# Mutating a nanobody against a Strongyloidea nuclear receptor domain-containing protein

Target, a nuclear receptor domain-containing protein from Strongyloidea (possibly a single domain): MNRSSPATMNIITAAELKNEDHRCLVCGAQATGFHFDAQSCSACAAFFRRTVSLKKKFICIANRSDCQVHYTMHQICRACRFEKCLKAGMNRDGMCS

Starting nanobody, numbered sequentially along the chain: QVKLEESGGGLVQAGGSLRLSCAASERTDDIINTAWFRQAPGAEREFVAVINEIGGRTYYADSVKGRFTISRDNAKVTVYLQMNNLKREDTAVYFCAVKLLIRDGGTPYSKWYWGQGTQVTVSS

Computed backbone of the complex, before any changes:
């Protein structure tokens, strides 16, 4: 059935169908839903929850608060990761407060 | 500090429409989200609508869903509240507010900053 093979092969843009709408707004990993009102992965949601609940303190070592935060990195600056959680709109109390 | 300039309030008949505007300046790169709140005489301030800067996701109070729409003009850093099918109970002072990211040497946090408010009056 050659009529289905060439047309089907030309539609192999499945890799191009990966879009940023399904990505964590914090680290770029696959999002698992909305956590704390932001599209995010479960790891960043857990990080945010733990940081707020335990009142953890982080200082950006680079001192510029502009470290790249991406899930593929060996080490992620925790201060910048938390900052991106806030910028993504993560909020423990919901939007009303 | 961030500065907010609200406009678009006024007097309107029930069933009518108004569009509120909130223009932000200074510290605009630090805005996390922008919201509208309202306060009727003798009442507590209540949430109306919010839009996130990143991702543009919106949320509404149940009392305004389907009637109000919050939107954003990225070029001017201006947020709008389109208010349709207005009712007498919508009469209030409407406040624009922005949640700012604060970096003051410690762990980052966020804080709300408020406009001065604009009166909306819905007559019967």
């Amino acid at each position: 059935m050659n009529r289905s093979s060439p047309a089907t092969m030309n539609i192999i843009t499945a890799a191009e169908l990966k879009n940023e709408d399904h990505r964590c707004l914090v680290c770029g990993a696959q999002a698992t839903g909305f956590h704390f009102d932001a599209q995010s992965c479960s790891a960043c949601a857990a990080f945010f929850r733990r940081t707020v609940s335990l009142k953890k303190k982080f200082i950006c070592i680079a001192n510029r608060s502009d470290c790249q935060v991406h899930y593929t990195m060996h080490q992620i600056c925790r201060a910048c990761r938390f900052e991106k959680c806030l910028k993504a709109g993560m909020n423990r109390d919901g939007m009303c407060s | 500090q961030v500065k907010l300039e609200e406009s678009g309030g006024g007097l309107v008949q029930a069933g009518g429409s108004l569009r509120l505007s909130c223009a932000a300046s200074e510290r605009t790169d630090d805005i996390i989200n922008t919201a509208w709140f309202r306060q009727a005489p003798g009442a507590e301030r209540e949430f109306v609508a919010v839009i996130n800067e990143i991702g543009g996701r919106t949320y509404y109070a149940d009392s305004v869903k389907g009637r109000f729409t919050i939107s954003r003009d990225n070029a001017k850093v201006t947020v709008y509240l389109q208010m349709n099918n207005l009712k007498r109970e919508d009469t209030a002072v409407y406040f624009c507010a922005v949640k700012l990211l604060i970096r003051d040497g410690g762990t980052p946090y966020s804080k709300w900053y408020w406009g001065q408010g604009t009166q909306v009056t819905v007559s019967s």

All structures here were modelled, and every effect on binding is a prediction rather than a measurement.

## The loops around target K87

The first mutant was D30G+I54K+Y109R. In the parent sequence, CDR2 residue I54 lay against target L25 and K87, while D30 (CDR1) grazed target K87 and Y109 (CDR3) grazed target L86. The modelled interface deteriorated sharply. No reliable pose emerged, so new contacts could not be read, but a lysine may have been repelled by target K87.

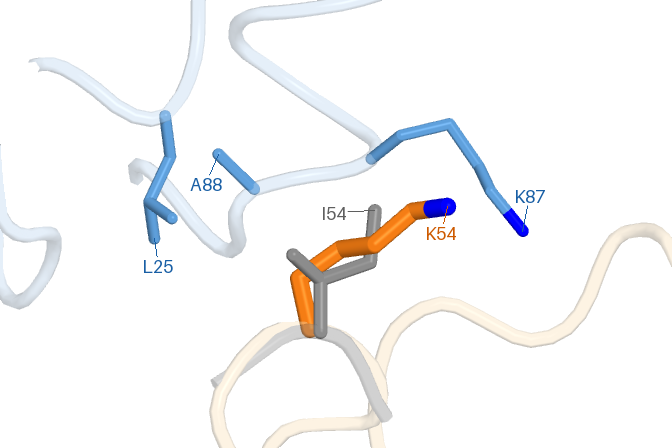
I54K overlaid on the parent pose near target L25, K87 and A88, with the old side chain gray, the new one orange and target residues blue. The close-ups each come from a single predicted structure, whose polar contacts are dashed; the description keeps to bonds found in a majority of the models.

D29W+L101E+Y109R again replaced Y109, along with D29, which had a backbone hydrogen bond to target K87, and CDR3 residue L101, which rested on target E83, L86 and K87. Computed binding fell steeply, and the nanobody could not be placed with confidence. Glutamate at 101 plausibly traded nonpolar packing for repulsion from target E83.

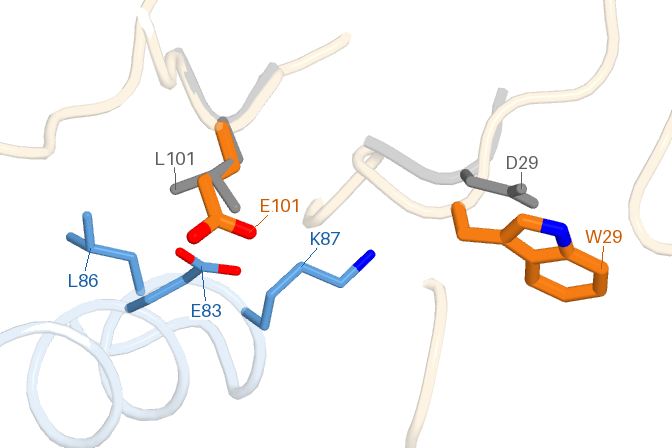
L101E and D29W on the parent pose, with target E83, L86 and K87.

I54P+G106L+Y109G changed the same I54 and Y109, plus CDR3 residue G106, which brushed target F58 and I59. It was far inferior by the score and had no dependable pose. Adding a proline and moving a glycine could have reshaped both loops.

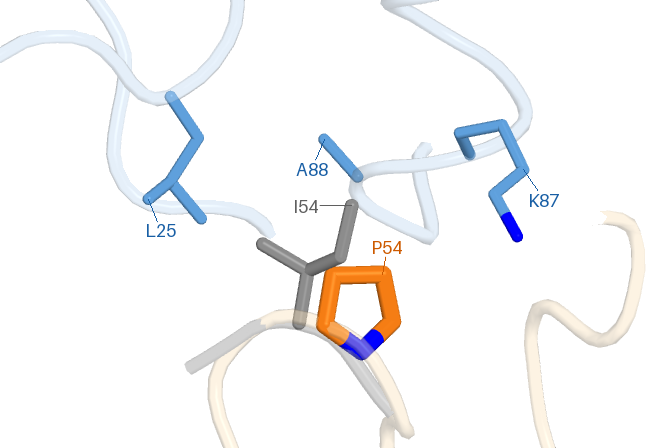
I54P on the parent pose, beside target L25, K87 and A88.

N33Y+K99R altered a CDR1 residue with no steady target contact and a CDR3 residue just reaching target N91. The pair was predicted to impair binding severely, leaving the pose uncertain. Such sparse original contacts did not explain the loss.

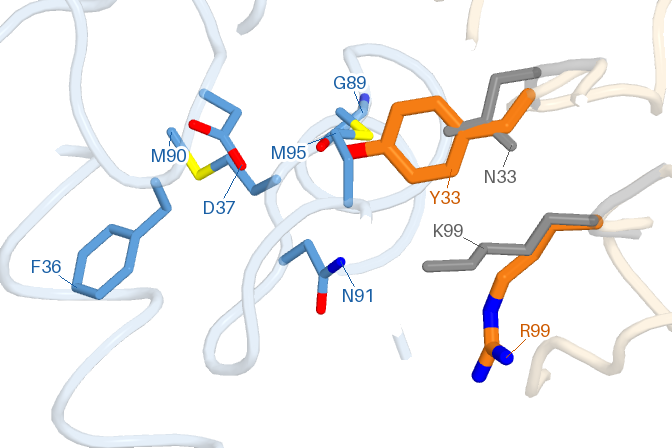
N33Y and K99R on the parent pose, near target D37, N91 and M95.

## CDR2 and CDR3 between target F34 and E83

In R57N+P108V+W112D, CDR2 residue R57 had leaned on target F34. In CDR3, P108 had touched target E83, and W112 had hydrogen-bonded to the backbone of target S97. Computed binding went down, and no pose was convincing. Losing two large side chains and a rigid proline offered several possible causes.

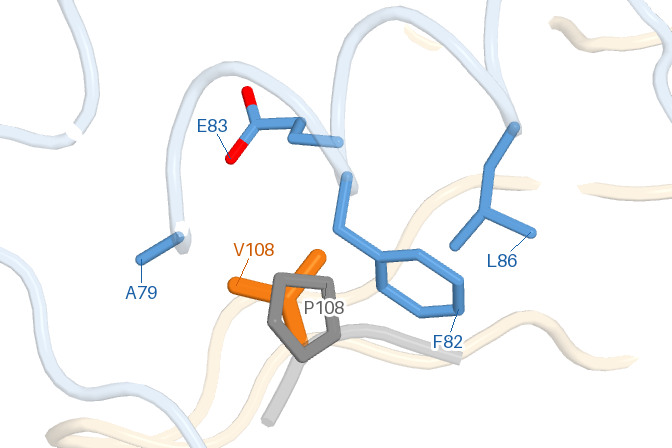
P108V on the parent pose, facing target A79, F82, E83 and L86.

N33D+R57L+P108F revisited the contacts with target F34 and E83 and put a charge at the noncontacting N33. The modelled interface deteriorated greatly, with no trustworthy pose. Phenylalanine may have fitted poorly where compact proline met the target helix.

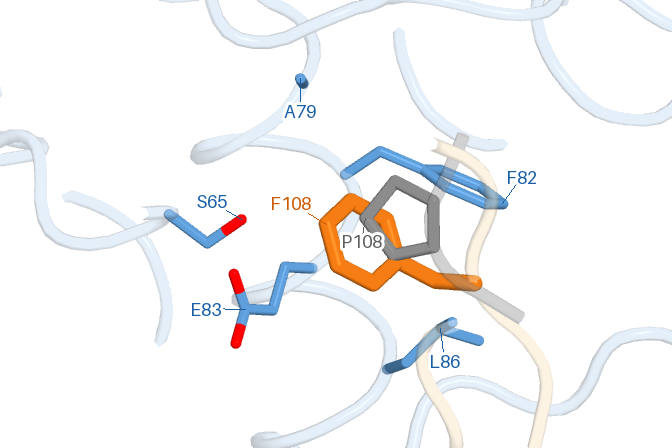
P108F with target S65, A79, F82, E83 and L86.

Next came N52R+I102V+T107D. CDR2 residue N52 skimmed target D37, A88 and G89. In CDR3, I102 had no steady partner, while T107 touched target F82 and hydrogen-bonded to the backbone of target F58. The mutant was much inferior by the score, its placement unresolved. Arginine may have been too long, or aspartate too polar for an aromatic neighbor.

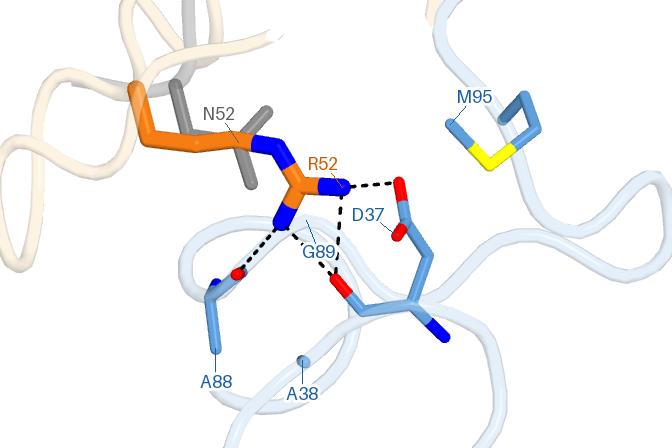
N52R near target D37, A88 and G89.

N52T+R103Y+G106I combined the lightly engaged N52 and G106 with CDR3 residue R103, which lay against target E83 and formed a salt bridge with it. Predicted binding dropped heavily. No firm pose was found, but tyrosine could not have kept that charge pair, a possible cause.

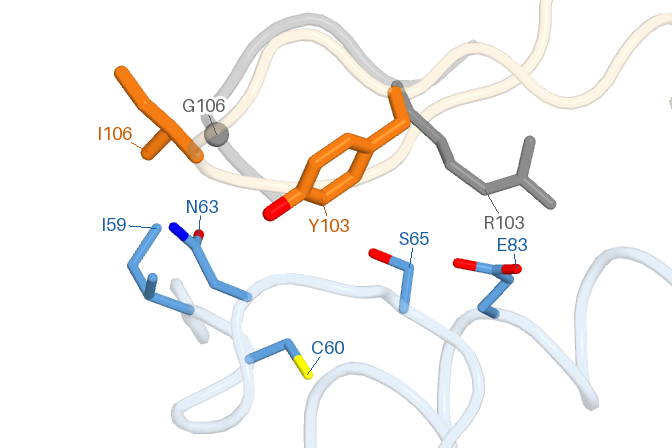
R103Y and G106I on the parent pose, near target I59, S65 and E83.

I54W+K99Q+L101E changed both aliphatic residues flanking target K87, as well as K99 near target N91. The modelled interface deteriorated badly and its geometry was uncertain. Tryptophan may have crowded the site, though L101E, shared with an earlier mutant, was equally suspect.

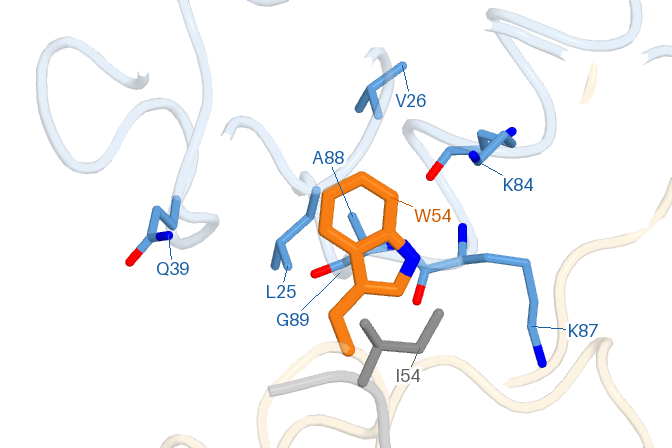
I54W on the parent pose, among target L25, K84, K87 and A88.

## The surface around target D37 and its neighbors

N33Y+Y59L paired the noncontacting N33 with CDR2 residue Y59, which covered target D37 and M95 and hydrogen-bonded to the D37 backbone. It was predicted to impair binding greatly and gave no credible pose. Leucine offered no polar group to the aspartate, although N33Y may also have contributed.

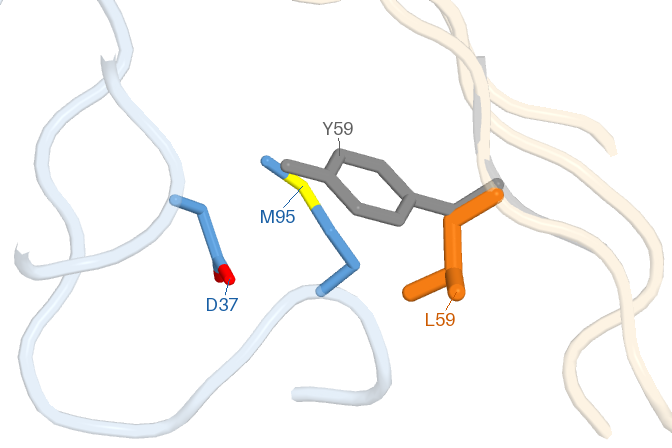
Y59L on the parent pose, next to target D37 and M95.

R57T+R103T replaced the arginines that met target F34 and E83. Computed binding went far down, without a settled pose. Threonine probably lacked the reach for either contact, and it had no charge for a salt bridge.

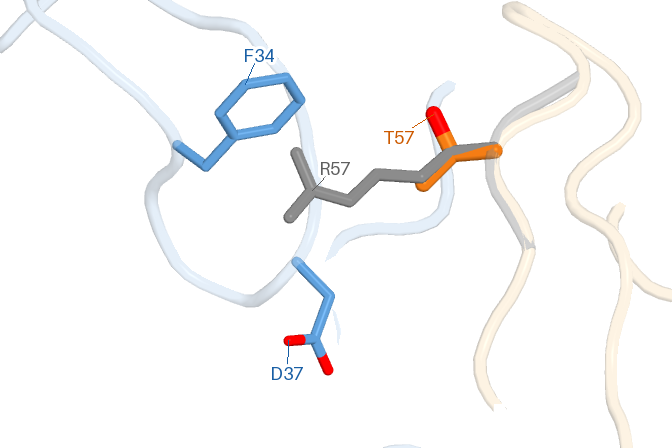
R57T on the parent pose, with target F34 and D37.

N33V+I54L+K99M put nonpolar residues at the noncontacting position 33, at 54 beside target L25 and K87, and at 99 near target N91. By the score it was far inferior, and no pose held up. The old contacts gave little explanation, though the lysine's charge may have mattered.

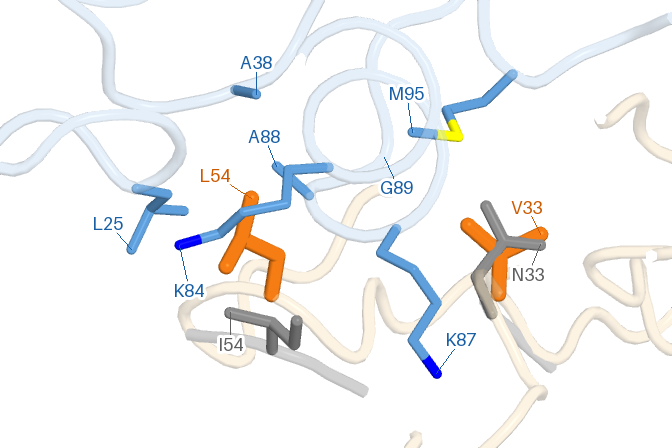
I54L and N33V on the parent pose, near target L25, K87, A88 and M95.

R57K+R103N returned to the partners of target F34 and E83, this time keeping a positive charge at 57. The modelled interface deteriorated markedly, with no reliable placement. Every mutant lacking R103 had fared poorly, hinting that its salt bridge mattered, though none isolated it.

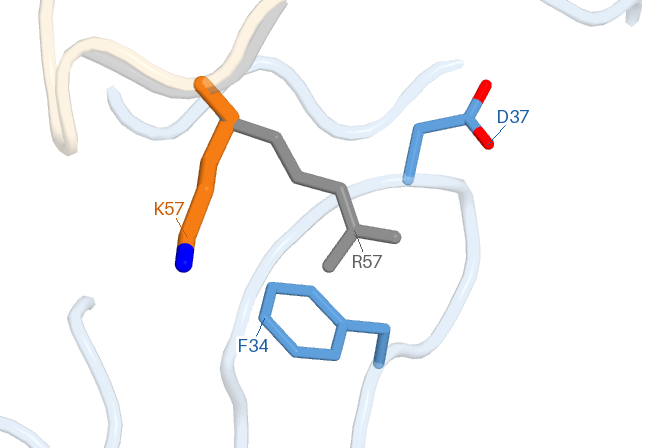
R57K on the parent pose, with target F34 and D37.

## Contacts near target L86 and M95

K99Y+Y109F+S110N changed three CDR3 residues with only glancing contacts, K99 to target N91 and the others to target L86. Predicted binding fell a long way and the pose was indeterminate. The contacts did not account for this, and the loop's own shape may have suffered.

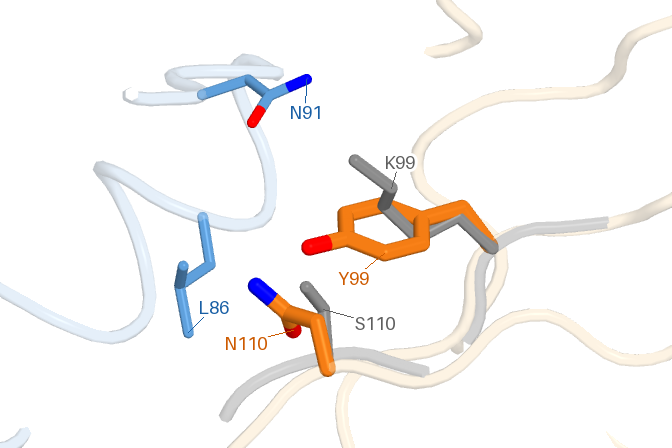
K99Y and S110N on the parent pose, near target L86 and N91.

D29S+I32N+I54L altered three neighbors of target K87. D29 had a backbone hydrogen bond to it, CDR1 residue I32 also touched target L86, and I54 also touched target L25. The combination was predicted to impair binding strongly, again without a usable pose. Asparagine at 32 likely made a poor partner for the target's leucine.

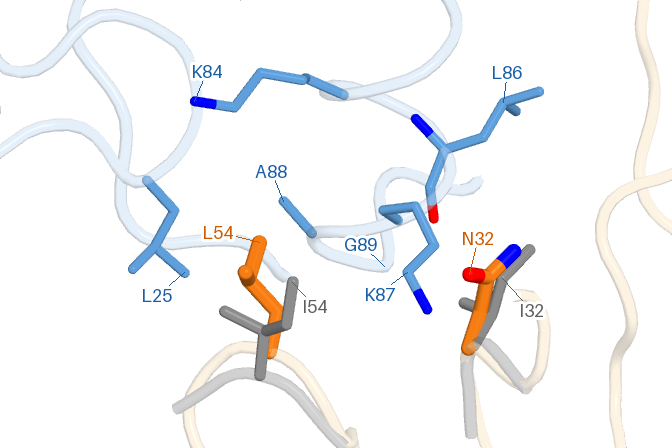
I54L and I32N on the parent pose, near target L25, L86 and K87.

D29E+Y59K+Y109L was also built on the starting sequence, where D29 bonded to target K87, Y59 met target D37 and M95, and Y109 grazed target L86. The modelled interface improved, and this mutant became the parent sequence. E29 kept the backbone bond, and L109 still only grazed. K59 retained both packing partners but exchanged the backbone hydrogen bond for a salt bridge with target D37. Elsewhere, R103 gained a hydrogen bond to target S65 and lost its packing on target E83, while T107 left target F82. The new charge pair was the likeliest benefit, though three mutations came together.

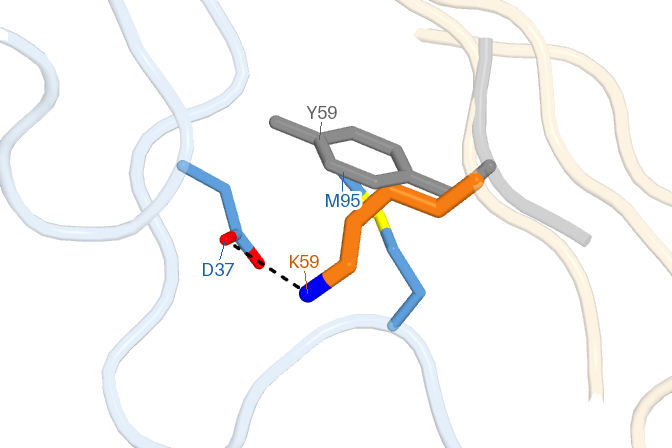
Y59K with target D37 and M95.

K59Y+T107S+L109Y reverted K59, the partner of target D37 and M95, and L109, at the edge of target L86. It also trimmed T107, which now rested on target K57. Computed binding went down, so the parent sequence was kept. Y59 regained its backbone hydrogen bond in place of the salt bridge, and Y109 again brushed target L86. S107 touched target K57 and bonded to the backbone of target F58, but R103 lost its bond to target S65. This supported lysine at 59 without separating it from the other mutations.

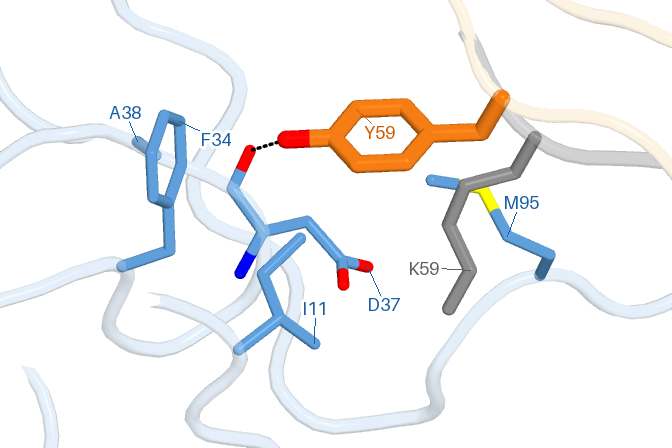
K59Y near target F34, D37, A38 and M95.

N33L+I54L changed N33, which in this parent just reached target M95, and I54, which lay on target L25 and K87. The mutant was superior by the score and was carried forward. L33 had no steady target contact, while L54 packed against target L25 and A88. Binder N52 and K59 gained hydrogen bonds to the backbones of target A88 and C96, respectively, and binder V50 shifted from target M95 to C96. CDR2 had apparently settled more favorably. I54L had also appeared in two much inferior mutants, so any benefit probably depended on the accompanying residues.

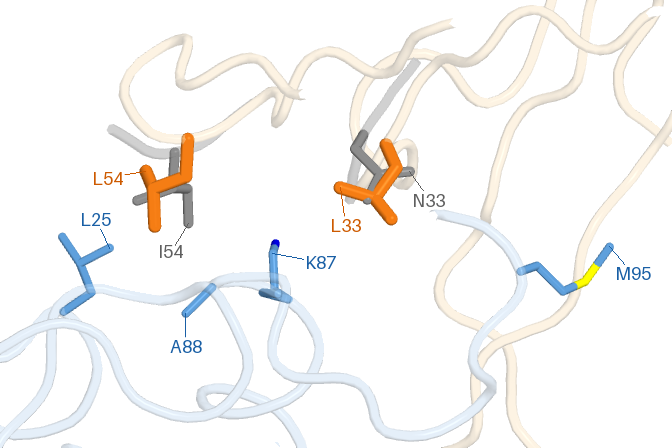
I54L and N33L near target L25, K87, A88 and M95.

## What this target favors

The best design carried D29E+N33L+I54L+Y59K+Y109L. It was far superior to the start by the score, although its modelled interface was only moderately confident.

Final sequence: QVKLEESGGGLVQAGGSLRLSCAASERTEDIILTAWFRQAPGAEREFVAVINELGGRTKYADSVKGRFTISRDNAKVTVYLQMNNLKREDTAVYFCAVKLLIRDGGTPLSKWYWGQGTQVTVSS

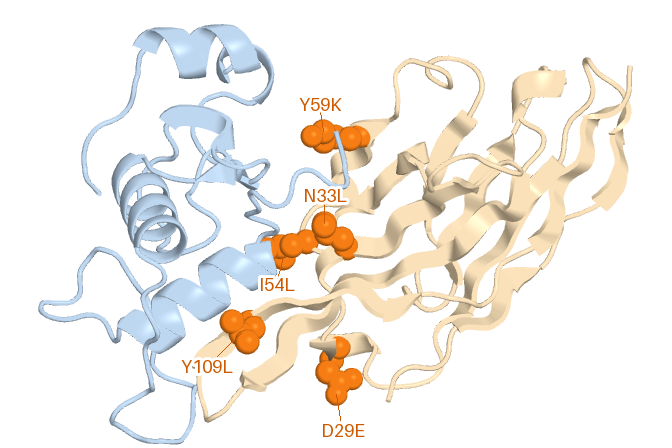
The final complex, with the target pale blue, the nanobody pale orange and side chains differing from the start as orange spheres.

The predictions favored positive binder side chains opposite the target's acidic residues: K59 with D37, K99 with D93, and R103 with E83. They also favored medium-sized aliphatic residues along the target helix, with binder I32 and L101 on L86 and K87, and binder L54 between A88 and the nearby L25. Compact P108 sat on target A79 and E83, and long R57 on target F34. Target M95 and C96 were covered by the binder's nonpolar F37, F47, V50, W112 and W114, with W112 also hydrogen-bonding to target D93.

The predictions disfavored mutants with a charge, proline or tryptophan at binder position 54, glutamate at 101, asparagine at 32, or any tested replacement of R57, K99, R103 or P108. Because mutations always came in groups, these are cautions about combinations rather than verdicts on single residues. Overall, the models favored keeping the nonpolar contacts intact and placing complementary charges around them.